Biochemist: This site on a DUF2384 domain-containing protein from Spirosomataceae sets aromatic and aliphatic side chains beside acidic ones, so a binder must cover greasy surface while accommodating charge. Ours is a nanobody, numbered sequentially along its chain.

The target: MTTQIIDVLGGQKAFKQPVDSFLSFIEITEKGFPIAVAQRVQKQLELSNKLFSQIMNLSESTFQRRIKNQSTLSAGESEKVVDLSRIIAKGLDVFENESDFRTWLNSPVLALGNKKPIDLLSYSIGREEIMNVLFRIEHGIFS

The starting binder: QVQLQESGGGLVQPGGSLRLSCAASGTISRIFIMGWYRQAPGKERELVASIKRSGKAKYAESVEGRFTISRDNVKNTLYLQMNSLKPEDTAMYYCRDIATQSWGQGTQVTVSS

The predicted pose of the binder on its target:
């Protein structure tokens, strides 16, 4: 899981220090990720600036300013990026390809109250429930 | 949004065959992963077979070699061809859209002499 999360975030080259253990990953998360890491996750999920800013709990103008200044994310913002990268990693495991996973993110899911997963990403409990659904899908395929 | 309707169940003698169908309707853009489940009286619902959009399928050990899952992505229809039926295959059979966690209403299969 940690290796898959790091790959989603851009691999080792996305970080200025080695990330080769869960402790080094926690350390980098506490220091804050570079904004480029967040932008990579945003692009992989094909999220608008508006929706990604909402997930990060930022105004759209604040998000754009962080990009311009190449700011480092807060620890809390970095943890949200980790949550998104976990969802991507599991989604790529469960679905045949990235296109199918992204289409699923934009499709109503009965287990999520007929909401689209993409519309639940702004909420901590929503991200948790998306992961639970992905695990249930995985179980239904492999059990 | 997605509505699933099974058909093709019935009474059949041991060694016989049945073909189940599951029609998907409602607002559908893509159906990613589908499966057939079954529930015998007094037992928990169990996976029989699953199939991905590509056609890649997996089967429960108890039915492998006898059952074939397939899908028509144009018609959004899932099939289960059941051959060499045994009394222990008697169950209510349910279609499921696994990616959305949606269930059909079920169709009864009874294998009895």
């Amino acid at each position: 899981m940690t290796t898959q999360i790091i790959d989603v975030l851009g691999g080792q080259k996305a970080f200025k220090q080695p990330v080769d253990s869960f402790l080094s990953f926690i350390e980098i998360t506490e220091k804050g990720f570079p904004i480029a890491v967040a932008q990579r996750v945003q692009k992989q999920l094909e999220l608008s600036n508006k929706l990604f800013s909402q997930i990060m709990n930022l105004s759209e103008s604040t998000f754009q300013r962080r990009i311009k200044n190449q700011s480092t994310l807060s620890a809390g913002e970095s943890e949200k990026v980790v949550d998104l990268s976990r969802i991507i990693a599991k989604g790529l495991d469960v679905f045949e390809n990235e296109s199918d996973f992204r289409t699923w993110l934009n499709s109503p899911v009965l287990a999520l109250g007929n909401k689209k997963p993409i519309d639940l990403l702004s909420y901590s409990i929503g991200r948790e429930e998306i992961m639970n659904v992905l695990f249930r899908i995985e179980h239904g395929i492999f059990s | 949004q997605v509505q699933l309707q099974e058909s093709g169940g019935g009474l059949v003698q041991p060694g016989g065959s049945l073909r189940l169908s599951c029609a998907a309707s409602g607002t559908i853009s893509r159906i990613f992963i589908m499966g057939w489940y079954r529930q015998a009286p007094g037992k928990e619902r169990e996976l029989v077979a699953s199939i991905k959009r590509s056609g890649k399928a997996k089967y429960a050990e108890s039915v492998e070699g006898r059952f074939t899952i397939s899908r028509d992505n144009v018609k959004n229809t899932l099939y289960l061809q059941m051959n060499s039926l045994k009394p222990e295959d008697t169950a209510m059979y349910y279609c499921r859209d696994i990616a959305t966690q949606s269930w059909g209403q079920g169709t009864q299969v009874t294998v009895s002499s």

Structural biologist: The structures and all effects on binding are computed predictions, not measurements. Initially, the binder's F32 in CDR1 lies against target F95, D100, T103 and W104, while its R30 and R53 form salt bridges to target D100. CDR3 runs along the target loop around V109.

Biochemist: Is this binder improved by S29R+S54V?

Structural biologist: It appears not; predicted binding hardly changes. In CDR1, R29 rests on target T103, which serine only grazed. In CDR2, V54 gives up serine's hydrogen bonds to target E96. New contacts elsewhere may offset that loss. The starting binder remains the working design.

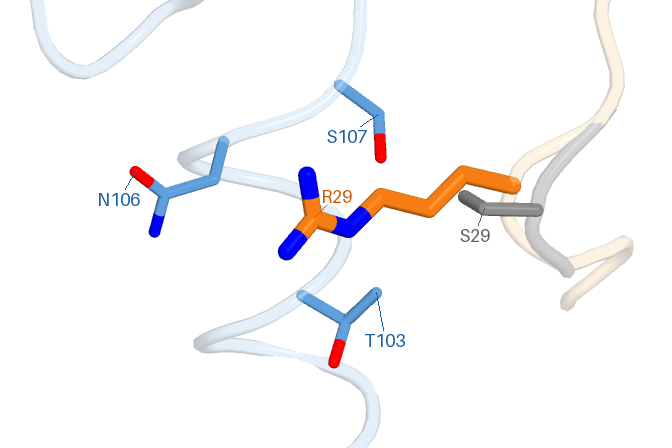
S29R beside target T103, N106 and S107, with the old side chain gray, the new one orange and target residues blue. Throughout, dashed lines are the polar contacts of just the one model drawn; a bond that most other predictions lack is treated as absent in the text.

Biochemist: What does R30Y+I33V do to the strength of the complex?

Structural biologist: It is predicted to weaken it. Both CDR1 positions keep a partner, Y30 touching target T103 and V33 target I141, but the salt bridge from position 30 to target D100 disappears. The lost charge, the bulky ring or the shorter valine could be responsible. Neither edit stays.

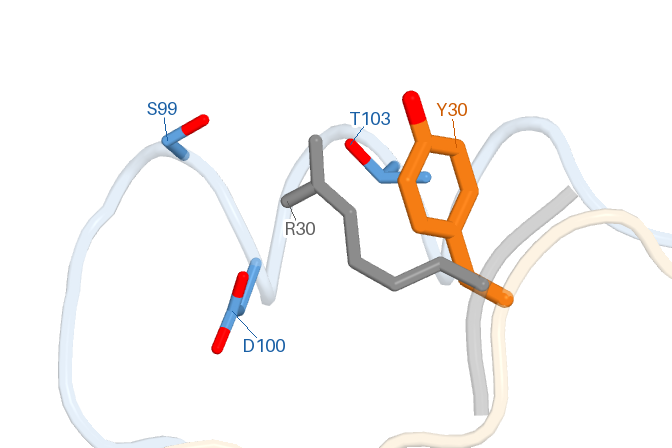
R30Y near target S99, D100 and T103.

Biochemist: Is binding preserved in the F32Y+Q101A variant?

Structural biologist: No, predicted binding falls sharply, and the variant is dropped. F32 sat against target F95 and W104, and Q101 in CDR3 against target A111, but now no reliable arrangement of the complex emerges. Burying tyrosine's hydroxyl may be costly, though there are no contacts to confirm that.

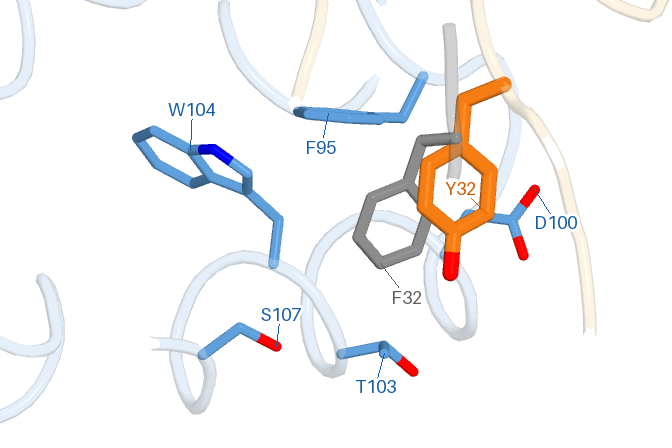
F32Y with target F95, D100, T103 and W104.

Biochemist: Does I31L+T100R make the nanobody bind better?

Structural biologist: Yes, modelled binding goes up. In CDR3, T100 touched target V109 and made a backbone hydrogen bond with target A111. R100 instead pairs its backbone with target L110 and hydrogen-bonds to target S107, while binder S102 also settles against that leucine. Position 31 in CDR1 has no consistent contact either way, but could influence loop shape. Both edits enter the working design.

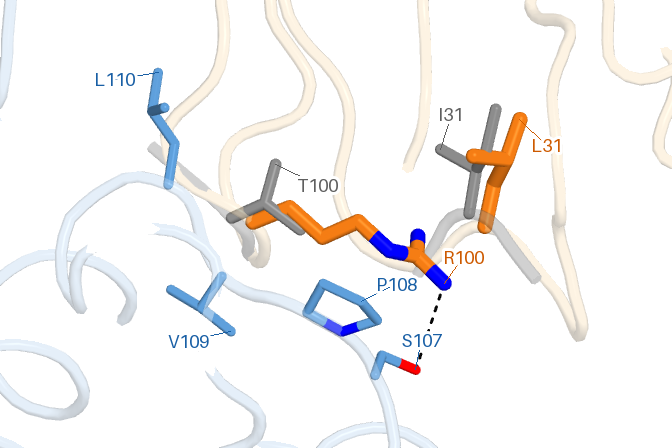
T100R and I31L, with target S107, P108, V109 and L110.

Biochemist: Is complex formation favoured or disfavoured by R96Y+R100L?

Structural biologist: Disfavoured, the prediction says. L100 only skims the surface, losing arginine's hydrogen bonds to target S107 and L110. That suggests a loosened CDR3, but the edit at binder position 96 could contribute indirectly, although neither residue there holds onto the target. Both arginines stay.

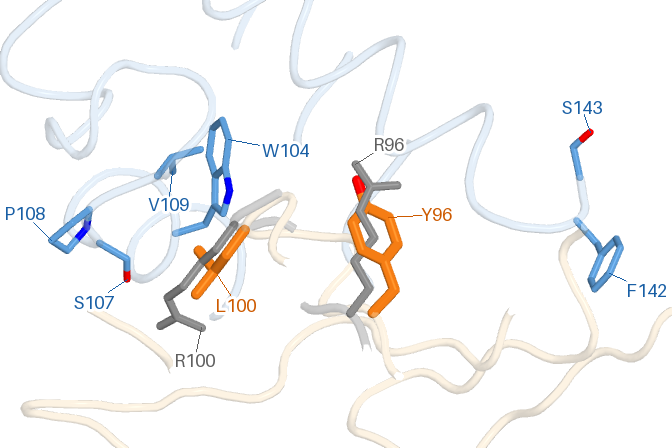
R100L and R96Y, with target W104, S107, V109 and F142.

Biochemist: How would you classify binding with R30I+F32L: increased, decreased or unchanged?

Structural biologist: Increased, in the model. I30 still touches target T103 but gives up arginine's hydrogen bonds and its salt bridge to target D100. L32 meets the same residues as phenylalanine, and binder I33 now reaches target F95. Perhaps the smaller leucine lets CDR1 sit more snugly, though the credit belongs to the pair. Both are carried forward.

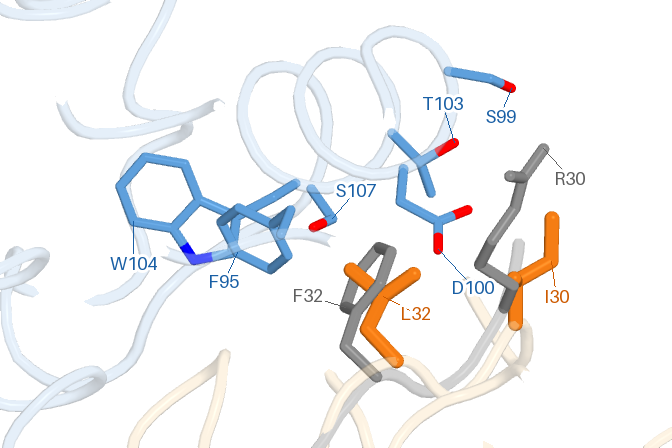
F32L and R30I, with target F95, D100, T103 and W104.

Biochemist: Is the binder improved by Y59K+Q101E?

Structural biologist: Apparently not; computed binding is much the same. K59 in CDR2 brushes target F142, where tyrosine had no stable contact. E101 exchanges glutamine's contact with target A111 for a salt bridge to target R136, and binder S102 leaves target L110. The ion pair may only just repay those losses and the cost of shedding water. The working design stands.

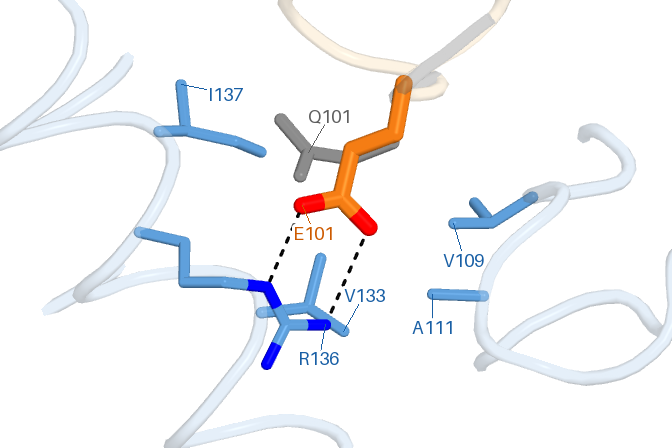
Q101E near target A111, R136 and I137.

Biochemist: What does K58E+S102D do to the strength of the complex?

Structural biologist: Nothing notable is predicted, so neither is adopted. Binder position 58 in CDR2 leans on target F142 with either charge, and position 102 in CDR3 stays on target L110. Charge seems to matter little in those contacts. Binder R100 also switches a hydrogen bond from target S107 to the backbone of target P108.

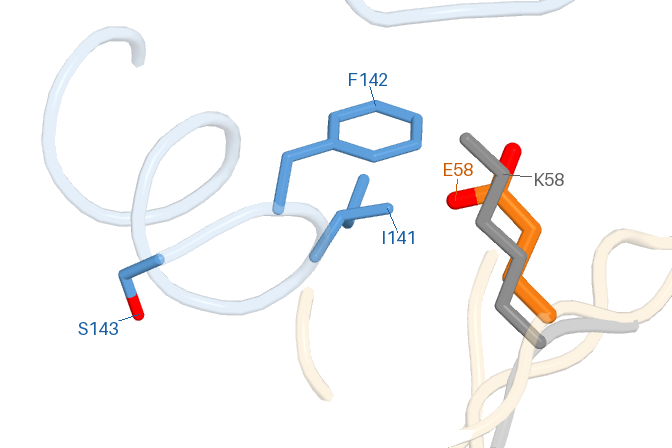
K58E beside target I141, F142 and S143.

Biochemist: Does binding hold up in the I33M+R100T variant?

Structural biologist: No, it is expected to drop. M33 adds target V94 and I137 to isoleucine's partners. T100 gains contact with target V109 and A111 but lacks the hydrogen bond to target S107, and binder S102 comes off target L110. Undoing the earlier CDR3 edit may be the cost, or methionine may fit less well despite touching more. Both edits are discarded.

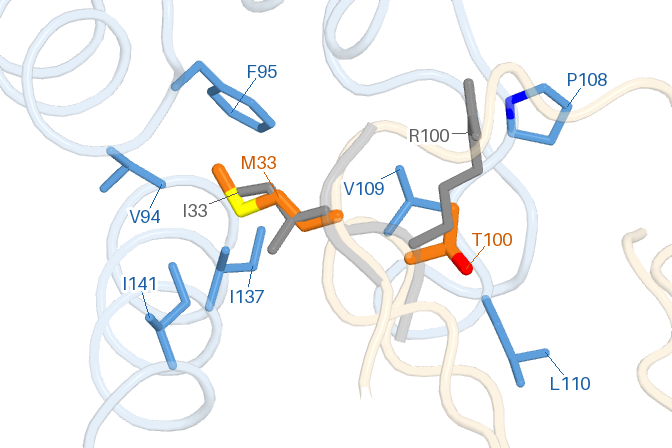
R100T and I33M, with target V94, F95, V109, L110 and I137.

Biochemist: Does I98G+A99P favour or disfavour the complex?

Structural biologist: It strongly disfavours it in the prediction. In CDR3, I98 covered target I137, G140 and I141, whereas glycine scarcely reaches the first of these. P99 keeps alanine's backbone hydrogen bond to target W104 and adds packing. Losing isoleucine's hydrophobic bulk is a plausible cause, though both edits also alter backbone flexibility. Neither is kept.

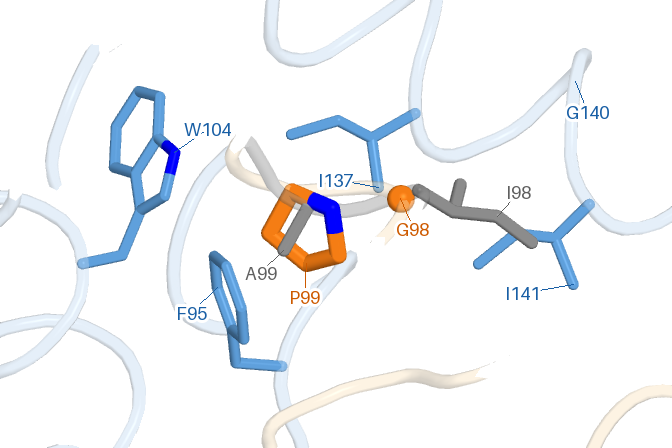
A99P and I98G, with target F95, W104, I137, G140 and I141.

Biochemist: Is binding increased, decreased or unchanged with S50M+R53H?

Structural biologist: Essentially unchanged, as computed. In CDR2, M50 lies against target I141 and F142, where serine made only glancing contact with the isoleucine. H53 replaces the salt bridge to target D100 with a hydrogen bond and packing. Extra nonpolar contact may balance weaker electrostatics. The working design stays as it is.

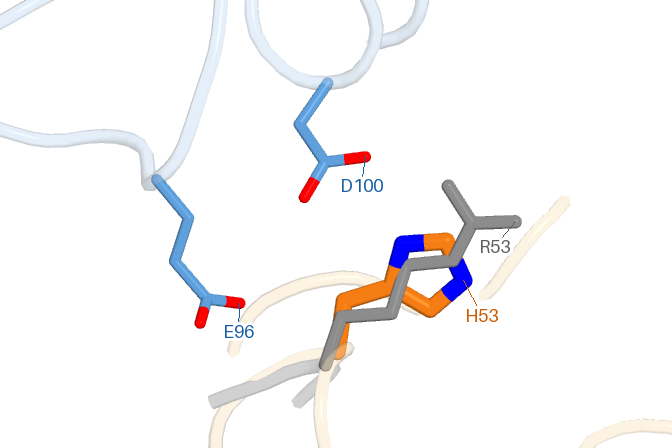
R53H beside target E96 and D100.

Biochemist: Is the binder improved by L32R+I98V?

Structural biologist: It appears not; predicted binding is far worse, so the variant is set aside. No dependable pose remains to inspect. L32 sat against target F95 and W104, so I suspect a charge is poorly tolerated there, even with target D100 nearby. Trimming binder I98 could also cost contact around target I137.

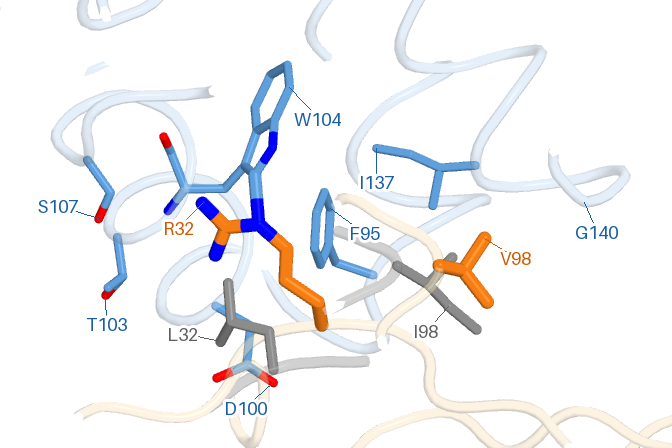
L32R and I98V, with target F95, D100, W104 and I137.

Biochemist: What does L32M+I33P do to the complex?

Structural biologist: It weakens it greatly in the model, and the binder shifts position. M32 retains only a faint touch on target F95, while P33 meets target I137 instead of F95 and I141. Proline may distort CDR1, or methionine may fill leucine's space poorly. Neither edit goes forward.

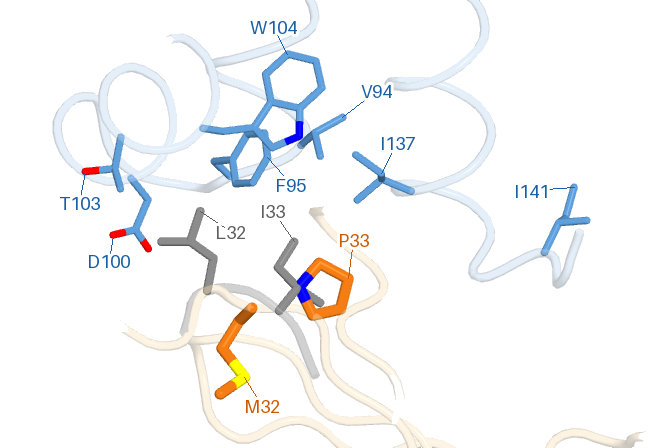
L32M and I33P, with target F95, W104, I137 and I141.

Biochemist: Is binding preserved in the K56T+Q101G variant?

Structural biologist: Preserved and improved, according to the prediction. T56 in CDR2 just reaches target E96, where lysine had no lasting contact. G101 gives up target A111 and merely brushes target L110. Binder I33 and K52 gain contacts with target V94, while some with target T103 and E96 go. The contacts don't clearly explain the gain, though glycine might let CDR3 relax. Both edits join the working design.

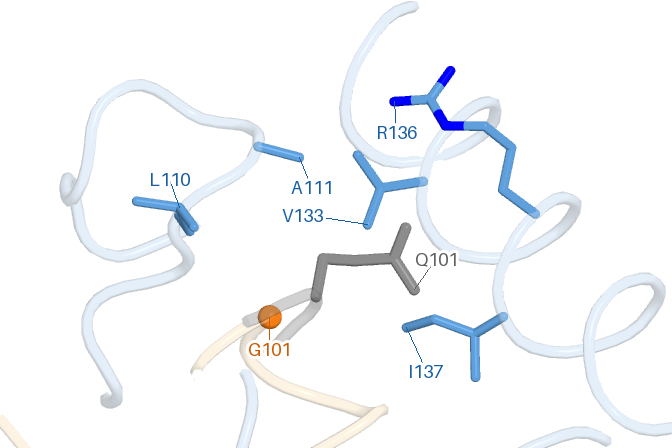
Q101G near target L110, A111, R136 and I137.

Biochemist: Does T56K+R100L make it bind better?

Structural biologist: No, expected binding stays about the same, and the working design is retained. K56 loses threonine's light touch on target E96. L100 loses the hydrogen bond to target S107 but still rests against it, and this time keeps the backbone pairing with target L110. So arginine seems dispensable here, and the earlier decline with R100L may reflect R96Y or the different surrounding sequence.

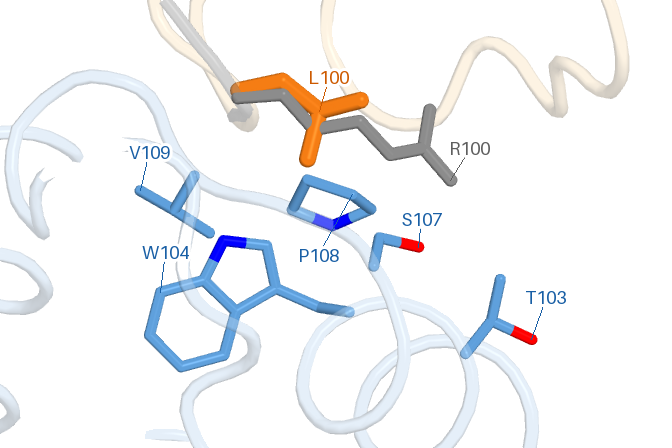
R100L beside target W104, S107, P108 and V109.

Biochemist: Is complex formation favoured or disfavoured by Y59F+G101R?

Structural biologist: Disfavoured, as modelled. Binder position 59 has no persistent contact before or after. Unlike glycine, R101 lies across target A111, V133, R136 and I137 and hydrogen-bonds to the target backbone at I141 and S143. Those added contacts don't account for a loss, though crowding or repulsion from target R136 might. Neither edit is kept.

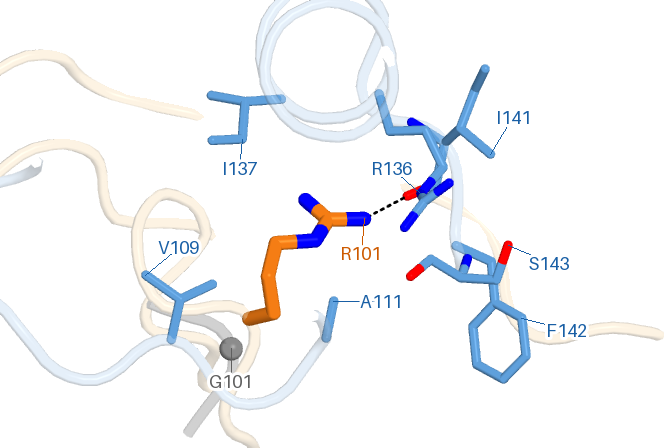
G101R among target A111, R136, I137, I141 and S143.

Biochemist: Which design comes out best overall?

Structural biologist: The one carrying R30I+I31L+F32L+K56T+T100R+Q101G. It is predicted to bind far better than the starting binder, with a confidently modelled interface.

Its sequence: QVQLQESGGGLVQPGGSLRLSCAASGTISILLIMGWYRQAPGKERELVASIKRSGTAKYAESVEGRFTISRDNVKNTLYLQMNSLKPEDTAMYYCRDIARGSWGQGTQVTVSS

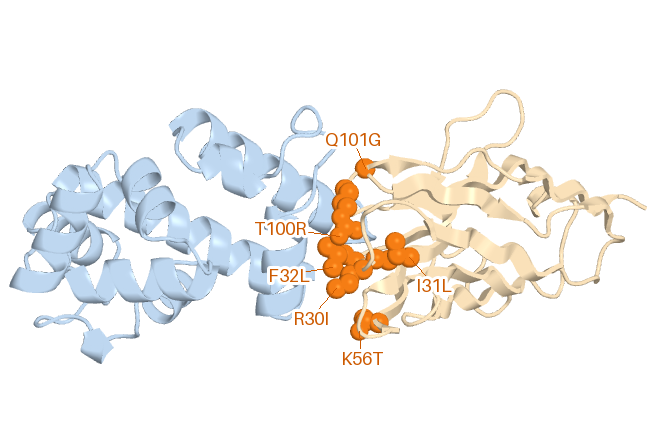
The whole final complex, with the target pale blue, the binder pale orange and side chains that differ from the start as orange spheres.

Biochemist: So what does this target want from a binder?

Structural biologist: The predictions favour a compact aliphatic centre: binder L32 against target F95 and W104, binder I33 against target V94 and F95, and binder I98 against target I141. Polar CDR2 residues border it, with R53 pairing with target D100, and K52 and S54 meeting target E96.

CDR3 attaches through its backbone, from A99 to target W104 and from R100 to target L110. Arginine suits binder position 100, though leucine can serve in some settings. At binder position 101, the best design has glycine, and variants with larger, charged residues add contacts without predicted benefit.

Since every edit came with a partner, blame is uncertain, but the predictions argue against a hydroxyl or charge at binder position 32, proline at 33 or 99, and stripping the side chain from 98. They favour preserving that hydrophobic fit over simply collecting more contacts.